# A minibinder against an ASCH domain-containing protein from Bacteroidales

The surface this binder covers on the Bacteroidales ASCH domain-containing protein is made largely of loops. One loop presents arginine, proline, tyrosine and histidine in a row, and nearby lie a small hydrophobic patch and further basic side chains.

Target sequence: MKQIVLPLASRFPVGHLKKGQITGFPEKVIKGTKIHTFREDPGKWAYNVELINSHDAELSIRRWIGRPYHTPQLEVKRLKKIGIQQVQMTWESDIEQPTVFIDGKRILNVEQLAANDGMTLDDFVSWFFKTSDTFEGVIIHFTDFRY

Starting design, a helical minibinder of 94 residues: QLKERFEELLKFLEEIGEKYEEAKEDNKRELMNALDEFFKENEDFFEYLKKKKGEDYLDVVVYGKGGRPPDDPKDYLDKFYKNLAKARKEVLSE

Co-folded model of the target and the binder:
Amino acid sequence: MKQIVLPLASRFPVGHLKKGQITGFPEKVIKGTKIHTFREDPGKWAYNVELINSHDAELSIRRWIGRPYHTPQLEVKRLKKIGIQQVQMTWESDIEQPTVFIDGKRILNVEQLAANDGMTLDDFVSWFFKTSDTFEGVIIHFTDFRY
Amino acid sequence: QLKERFEELLKFLEEIGEKYEEAKEDNKRELMNALDEFFKENEDFFEYLKKKKGEDYLDVVVYGKGGRPPDDPKDYLDKFYKNLAKARKEVLSE
């Protein structure tokens, strides 16, 4: 069975206010409290979702043991179906939360969106907007939940 | 010296990029192995960068803006090359 790899960050990256600290994302995926992740390449993921949901592949959610690309990966969870939704987000320094559209619909409860991604709102803002004002991509759903 | 080392490393990344430019999906593992070997064979240089500019700087050079590892090995290669070229300018400009 072909595997499509989706690596999770074990530590907050250098561009984050909590840089170097443990994210807990692998454990949160296992517990079912992190139910999705954000990725940038919509075309790649649309194709990958088709393969997985037609049973031509499986999603292998993994973590790096150490430095990404330079240490082994461990599989965290394997999924035989996933979901995908389009997402556009913007942030301005004068507002309390990002402006978020999912499949063209404005999402008002961004704190819950962040929680579904395994983060507090503050950590989510730091994750996506510390070094950029926008994010455009997809949400990869690990469960049947949809926005 | 340091300038020559930068040029050598950038040329090597270019060669990896040319070899895998037309890579099909079945070449992604080979590209990952090539990038891992590149990093490990030049560990002395990357330790030098880490000591001189800090681990945060090294992560930006290796992974790009924000230090988030790219999702794809081709994207990793492209970012590594671009940011190493930028680091050359920054480190060599006194």

Every structure and outcome here reflects a computed view of the interface, and none comes from a laboratory measurement.

In the starting design, binder helices 2, 3 and 4 gather around the target's R67–H70 stretch. Helix 3 also reaches target V14 and K19, and the binder loop that follows it meets target P13, G15, R39, P68, Y69, W127 and T131. Each variant is compared with its parent sequence, the best design up to that point.

## The binder loop and its flanking helices

Under P70F, the predicted affinity falls sharply. Binder P70 lies in the loop and hydrogen-bonds through its backbone to target Y69. With phenylalanine there, the binder cannot be placed reliably on the target. Proline may hold the backbone in shape for that bond, or the larger ring may simply not fit.

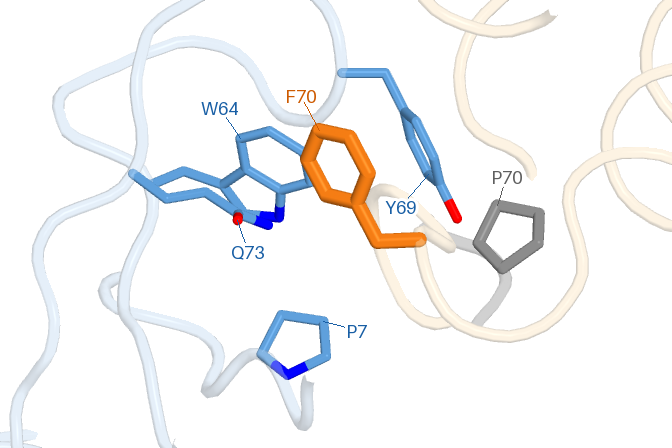
P70F laid onto the parent's pose, with the old side chain in gray, the new one in orange, and target P7, W64, Y69 and Q73 in blue. These views use one predicted model apiece and draw its polar contacts as dashes; the text goes by what most predictions agree on, which may be fewer bonds.

For K65E with P70S, expected affinity is severely compromised. In the parent's loop, K65 rests against target T131 and hydrogen-bonds to its backbone, while P70 bonds to target Y69. The variant has no dependable binding geometry. Either the charge reversal or a more flexible loop could be responsible.

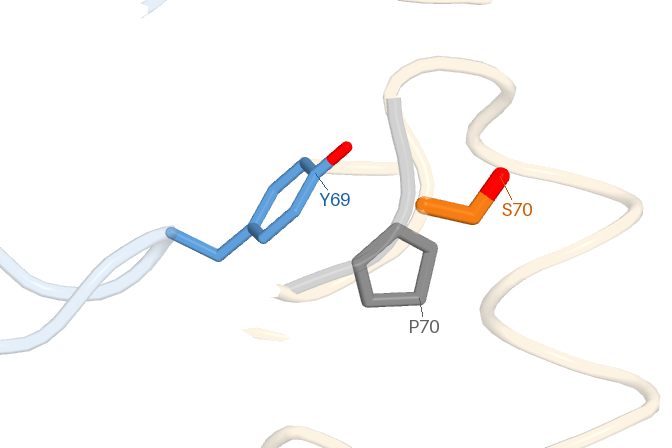
P70S laid onto the parent's pose, beside target Y69.

Introduced into this binder, M32Y greatly impairs modelled binding. M32, on helix 2, lies against target Y69, and the tyrosine variant finds no convincing placement. A flexible methionine can plausibly mould itself to that ring where a rigid, broader side chain cannot.

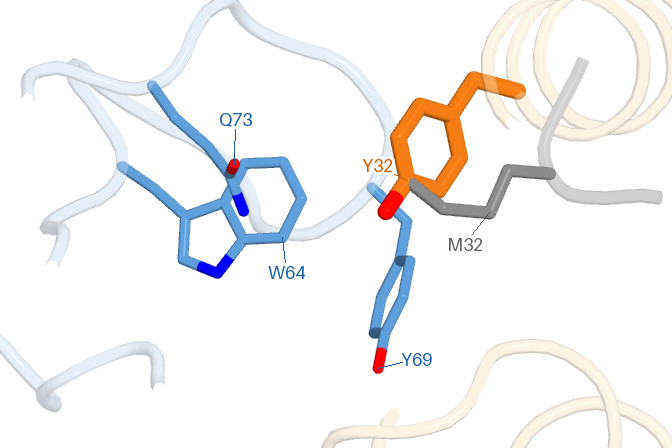
M32Y with target W64, Y69 and Q73.

The binder bearing Y63K is predicted to fall far short of the parent sequence. Y63, on helix 3, covers target P68 and hydrogen-bonds to its backbone. The variant's position on the target is uncertain, but aromatic rings pair well with proline, and lysine would replace that flat face with a positive charge near target R67.

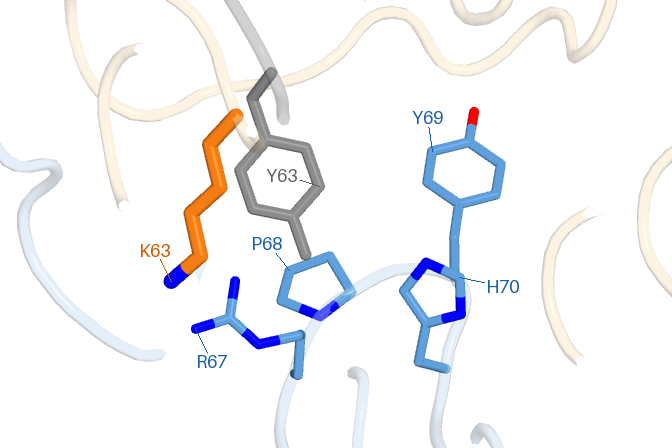
Y63K laid onto the parent's pose, with target R67, P68, Y69 and H70.

Grafting L35Q and D36E onto the parent sequence greatly loosens its predicted grip. Both positions are on helix 2, where L35 grazes target H70 and D36 lies against it and forms a hydrogen bond. No trustworthy complex emerges, so a more polar residue at 35 and a longer acid at 36 are both possible causes. The starting design remains the parent.

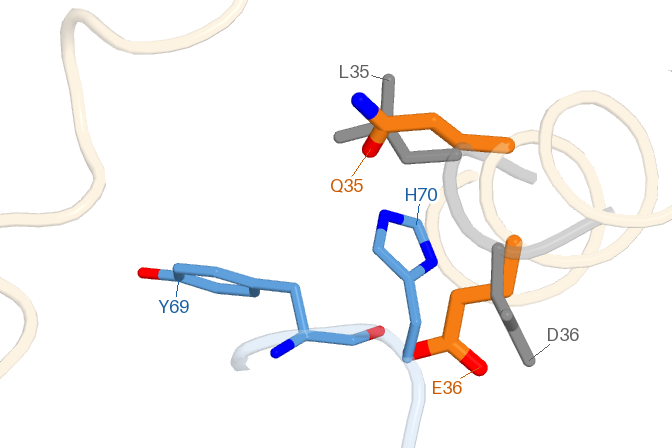
L35Q and D36E laid onto the parent's pose, with target Y69 and H70.

## Beside target P13 and R67

With R68V in place, the parent sequence is outperformed in predicted binding. Binder R68, in the loop, contacts target P13 and W127 and hydrogen-bonds to the W127 backbone. Valine keeps only the P13 contact, but binder M32 now reaches target W64, and binder D71 reaches target P7. A compact hydrophobic group may suit this nonpolar patch and let the rest of the binder settle closer. R68V is carried forward.

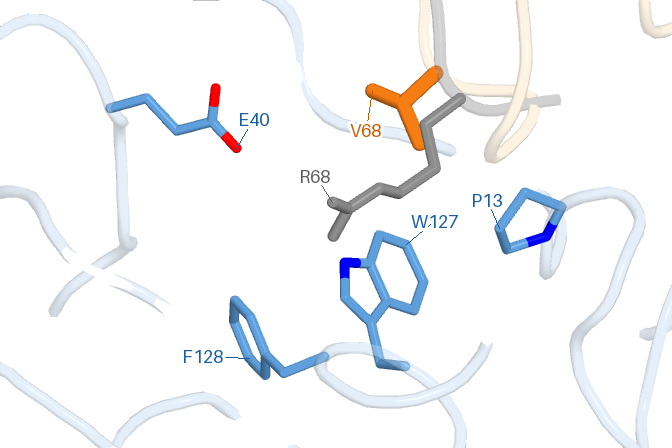
R68V with target P13, E40, W127 and F128.

Under V62Y, computed affinity rises steeply. Valine at this helix 3 position only brushes target H70, whereas tyrosine lies against both R67 and H70. Binder Y63 also gains contact with target R67, and binder V68 with target W127. The larger side chain probably fills space that valine leaves open. V62Y joins the parent sequence.

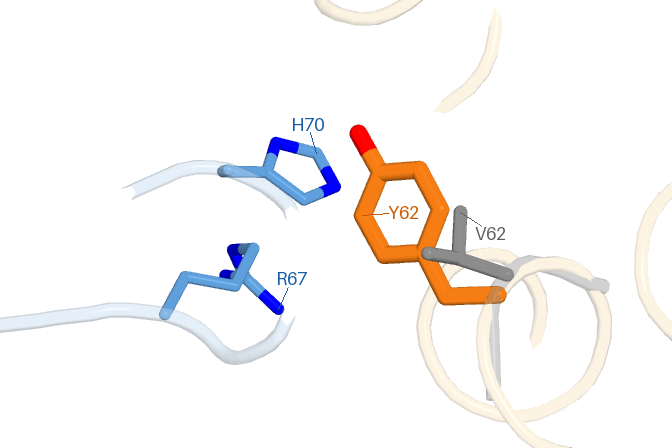
V62Y with target R67 and H70.

## Helix 2 and the surface around target H70

Predicted affinity for R29E is heavily compromised. Neither residue at this helix 2 position holds a lasting contact with the target, so the contacts do not explain the loss. The parent keeps R29.

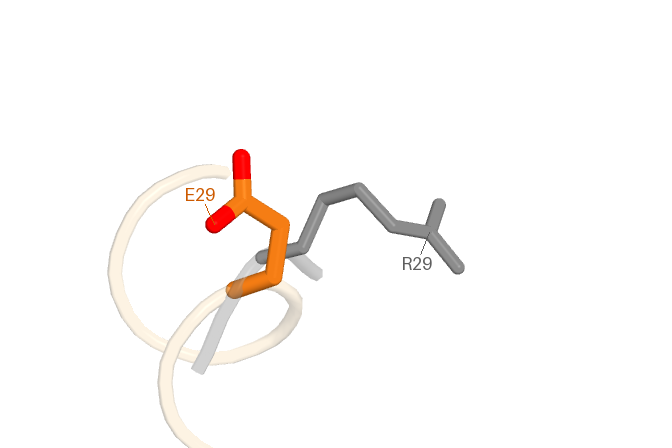
R29E, with no target residue near enough to be drawn.

Introduced together, F12Q and D36R improve modelled binding. Position 12, on helix 1, has no stable target contact before or after. On helix 2, D36 by now only skims target Y69, H70 and T71, whereas arginine lies along H70, T71 and P72. Its longer reach is a plausible explanation, although neither substitution is tested alone. Both are carried forward.

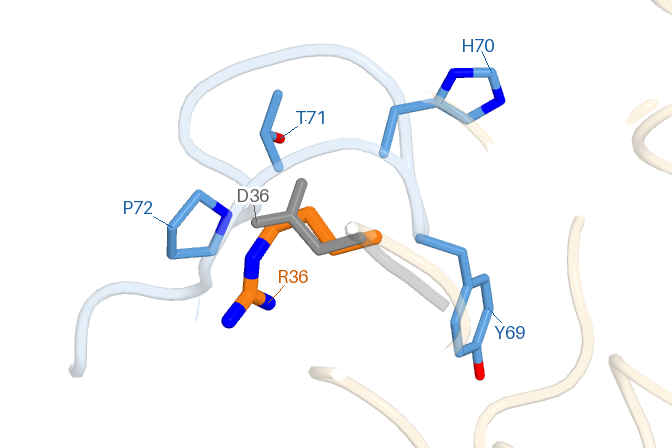
D36R with target Y69, H70, T71 and P72.

The binder bearing L35R and F39N is predicted to underperform the parent sequence. On helix 2, R35 exchanges leucine's faint contact with target Y69 for a hydrogen bond to H70. N39 keeps phenylalanine's contact with target H70 but loses Y69, and binder R36 loses target P72. The new bond apparently does not make up for the lost packing, and the pair is not kept.

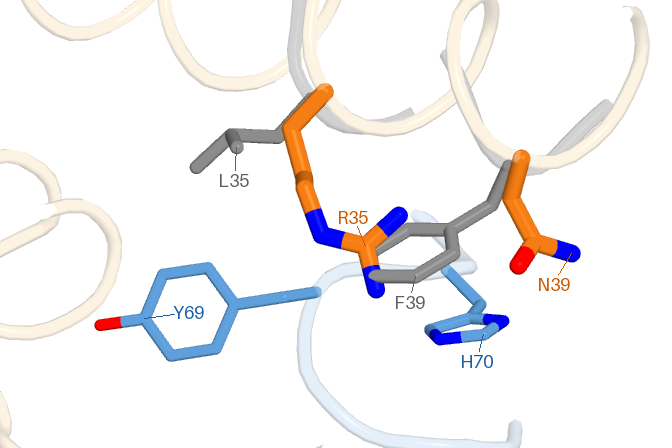
L35R and F39N with target Y69 and H70.

Grafting F39H onto the parent sequence leaves its expected grip about the same. Histidine still meets target H70 but gives up Y69, and binder Y63 loses its contact with target R67. Those two contacts seem dispensable here, so losing Y69 at position 39 is unlikely to explain the previous variant by itself. The parent retains F39.

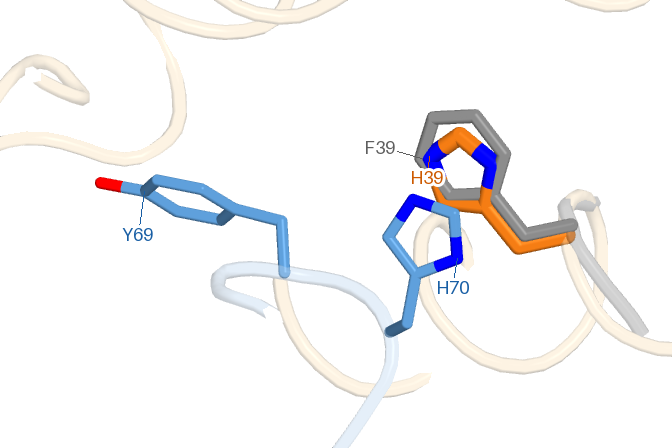
F39H with target Y69 and H70.

With M32I and K65L, the parent sequence remains by far the better predicted binder. Its M32 now nestles against target W64, Y69 and Q73, while K65 in the loop only lightly meets target V14, G15 and T131. The variant cannot be positioned with confidence. A poor fit of the shorter, branched isoleucine would agree with the sensitivity seen in M32Y, but K65L may contribute too.

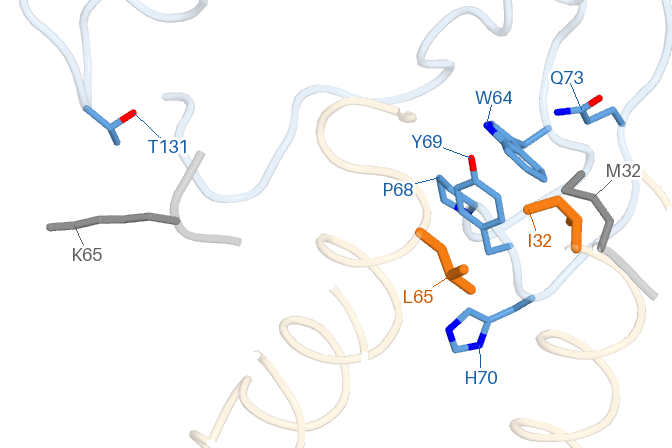
M32I and K65L laid onto the parent's pose, with target W64, P68, Y69, H70, Q73 and T131.

## Helix 3 and the target's basic residues

Under Y62I, predicted affinity hardly moves. Isoleucine keeps the contact with target H70 but not R67, and its helix 3 neighbours rearrange. Binder D59 switches its salt bridge from target R67 to K19, binder Y63 trades contact with R67 for a hydrogen bond to H70, and binder D56 stops packing against K19. On helix 2, L35 gains contact with target Y69. Position 62 therefore appears to benefit from more bulk than valine without needing an aromatic ring. Y62 stays in the parent.

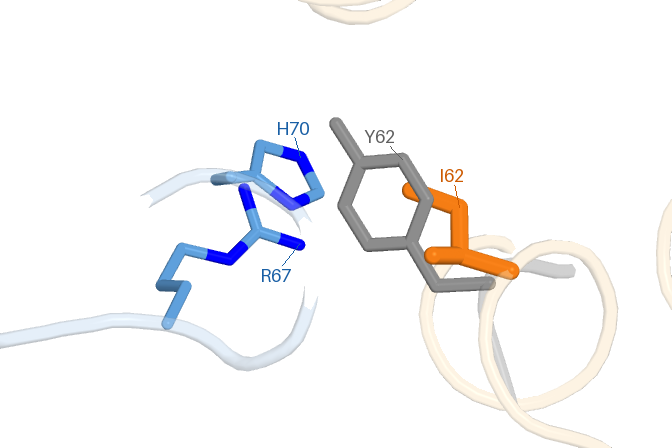
Y62I with target R67 and H70.

For D59G, computed affinity is badly compromised. Binder D59 sits against target V14 and forms a salt bridge with R67. Glycine makes no lasting contact, and the binder adopts a different pose. The missing charge pair is a likely cause, and glycine may also destabilize helix 3.

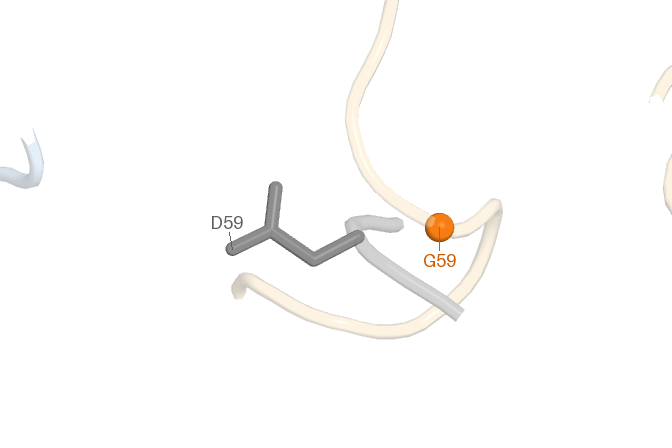
D59G with the parent binder laid onto the new pose and no target residue near enough to be drawn.

Introducing R36L and D56T strongly impairs predicted binding. In the parent, R36 on helix 2 spans target H70, T71 and P72, and D56 on helix 3 touches target V14 and forms a salt bridge with K19. The variant yields no reliable complex. It shortens one side chain and removes the charge from both, and the two substitutions cannot be weighed separately.

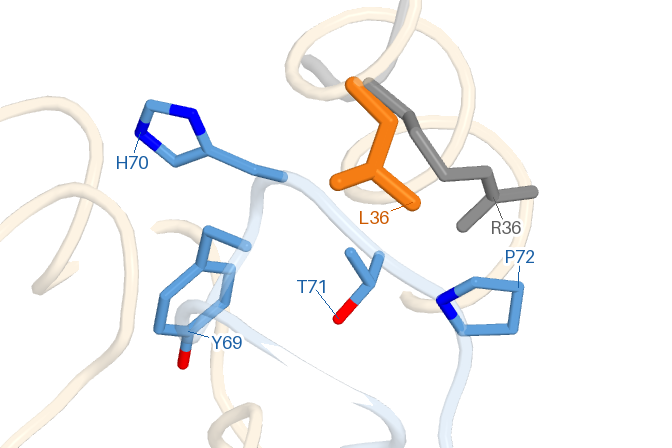
R36L laid onto the parent's pose, with target Y69, H70, T71 and P72.

## The binder loop near target P7 and R39

The binder bearing P69F is expected to perform far below the parent sequence. Binder P69 fits against target P68 and Y69. Phenylalanine keeps P68 and reaches P7 and W64 instead of Y69, but the binder shifts. Its D56 loses packing against target V14 and K19, and its Y63 against target R67. The ring seems to gain local contacts at the expense of helix 3.

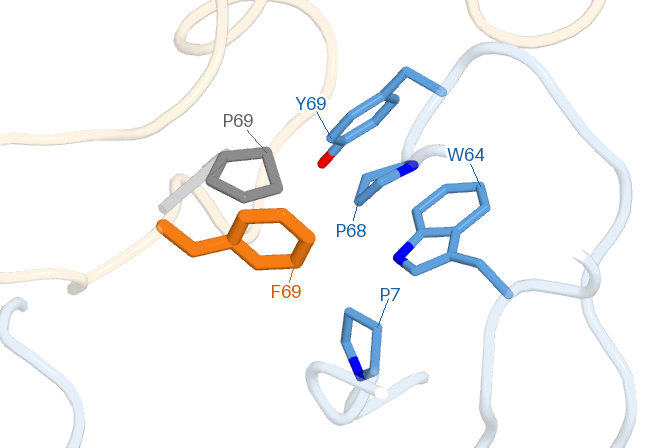
P69F with target P7, W64, P68 and Y69.

Grafting D71V onto the parent sequence drastically loosens its modelled grip. Binder D71 touches target P7 and R39, forms a salt bridge with R39, and hydrogen-bonds through its backbone to Y69. No well-defined placement is found for the variant. Valine cannot pair with arginine, and its branching may also distort the loop. The parent keeps D71.

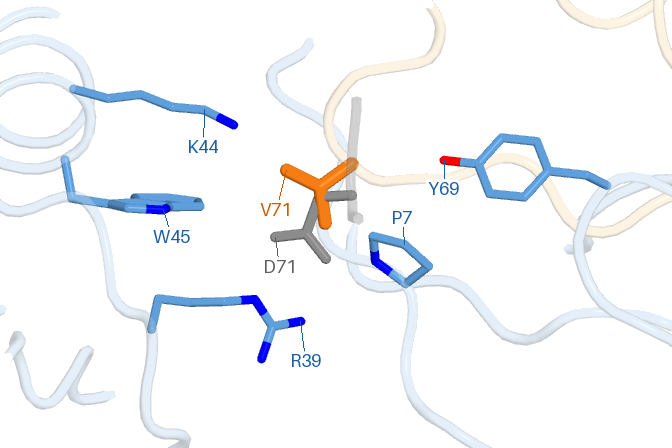
D71V laid onto the parent's pose, with target P7, R39, K44, W45 and Y69.

## The interface as a whole

The best design of the series carries F12Q, D36R, V62Y and R68V. It is predicted to bind far better than the starting design, and its interface is modelled with confidence.

Final sequence: QLKERFEELLKQLEEIGEKYEEAKEDNKRELMNALREFFKENEDFFEYLKKKKGEDYLDVVYYGKGGVPPDDPKDYLDKFYKNLAKARKEVLSE

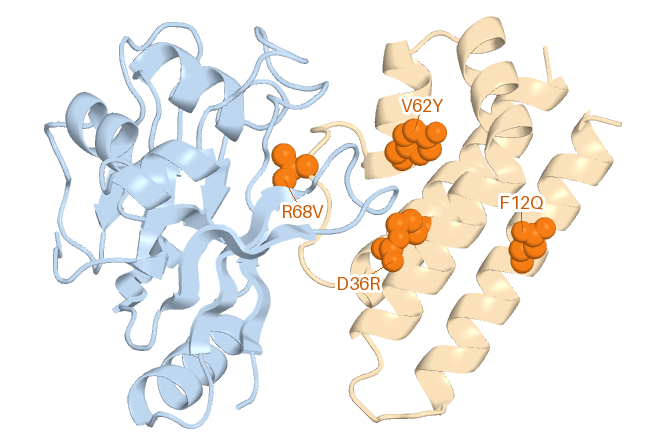
The final complex, with the target in pale blue, the binder in pale orange, and the side chains that differ from the start as orange spheres.

The predictions favor a binder that encloses the target loop from R67 to P72. On helix 2, they favor a flexible methionine at 32 against target W64, Y69 and Q73, and either phenylalanine or histidine at 39 against H70. Arginine at 36 extends the coverage to target P72, though its benefit is seen only alongside F12Q. On helix 3, they favor tyrosine or isoleucine over valine at 62, tyrosine at 63 over target P68, and aspartates at 56 and 59 facing target K19 and R67, with the clearer evidence for 59.

In the binder loop, the favored arrangement has a compact hydrophobic residue at 68 against target P13 and W127, prolines at 69 and 70, and aspartate at 71 paired with target R39. Binder G66 makes a backbone hydrogen bond to target G15 but is never varied.

The predictions argue against bulky aromatics at binder positions 32, 69 and 70, lysine at 63, removal of the acid at 59 or 71, and charge reversal at 29. Substitutions at 35 and 65 appear only in pairs that fare worse, so they call for caution until tested alone.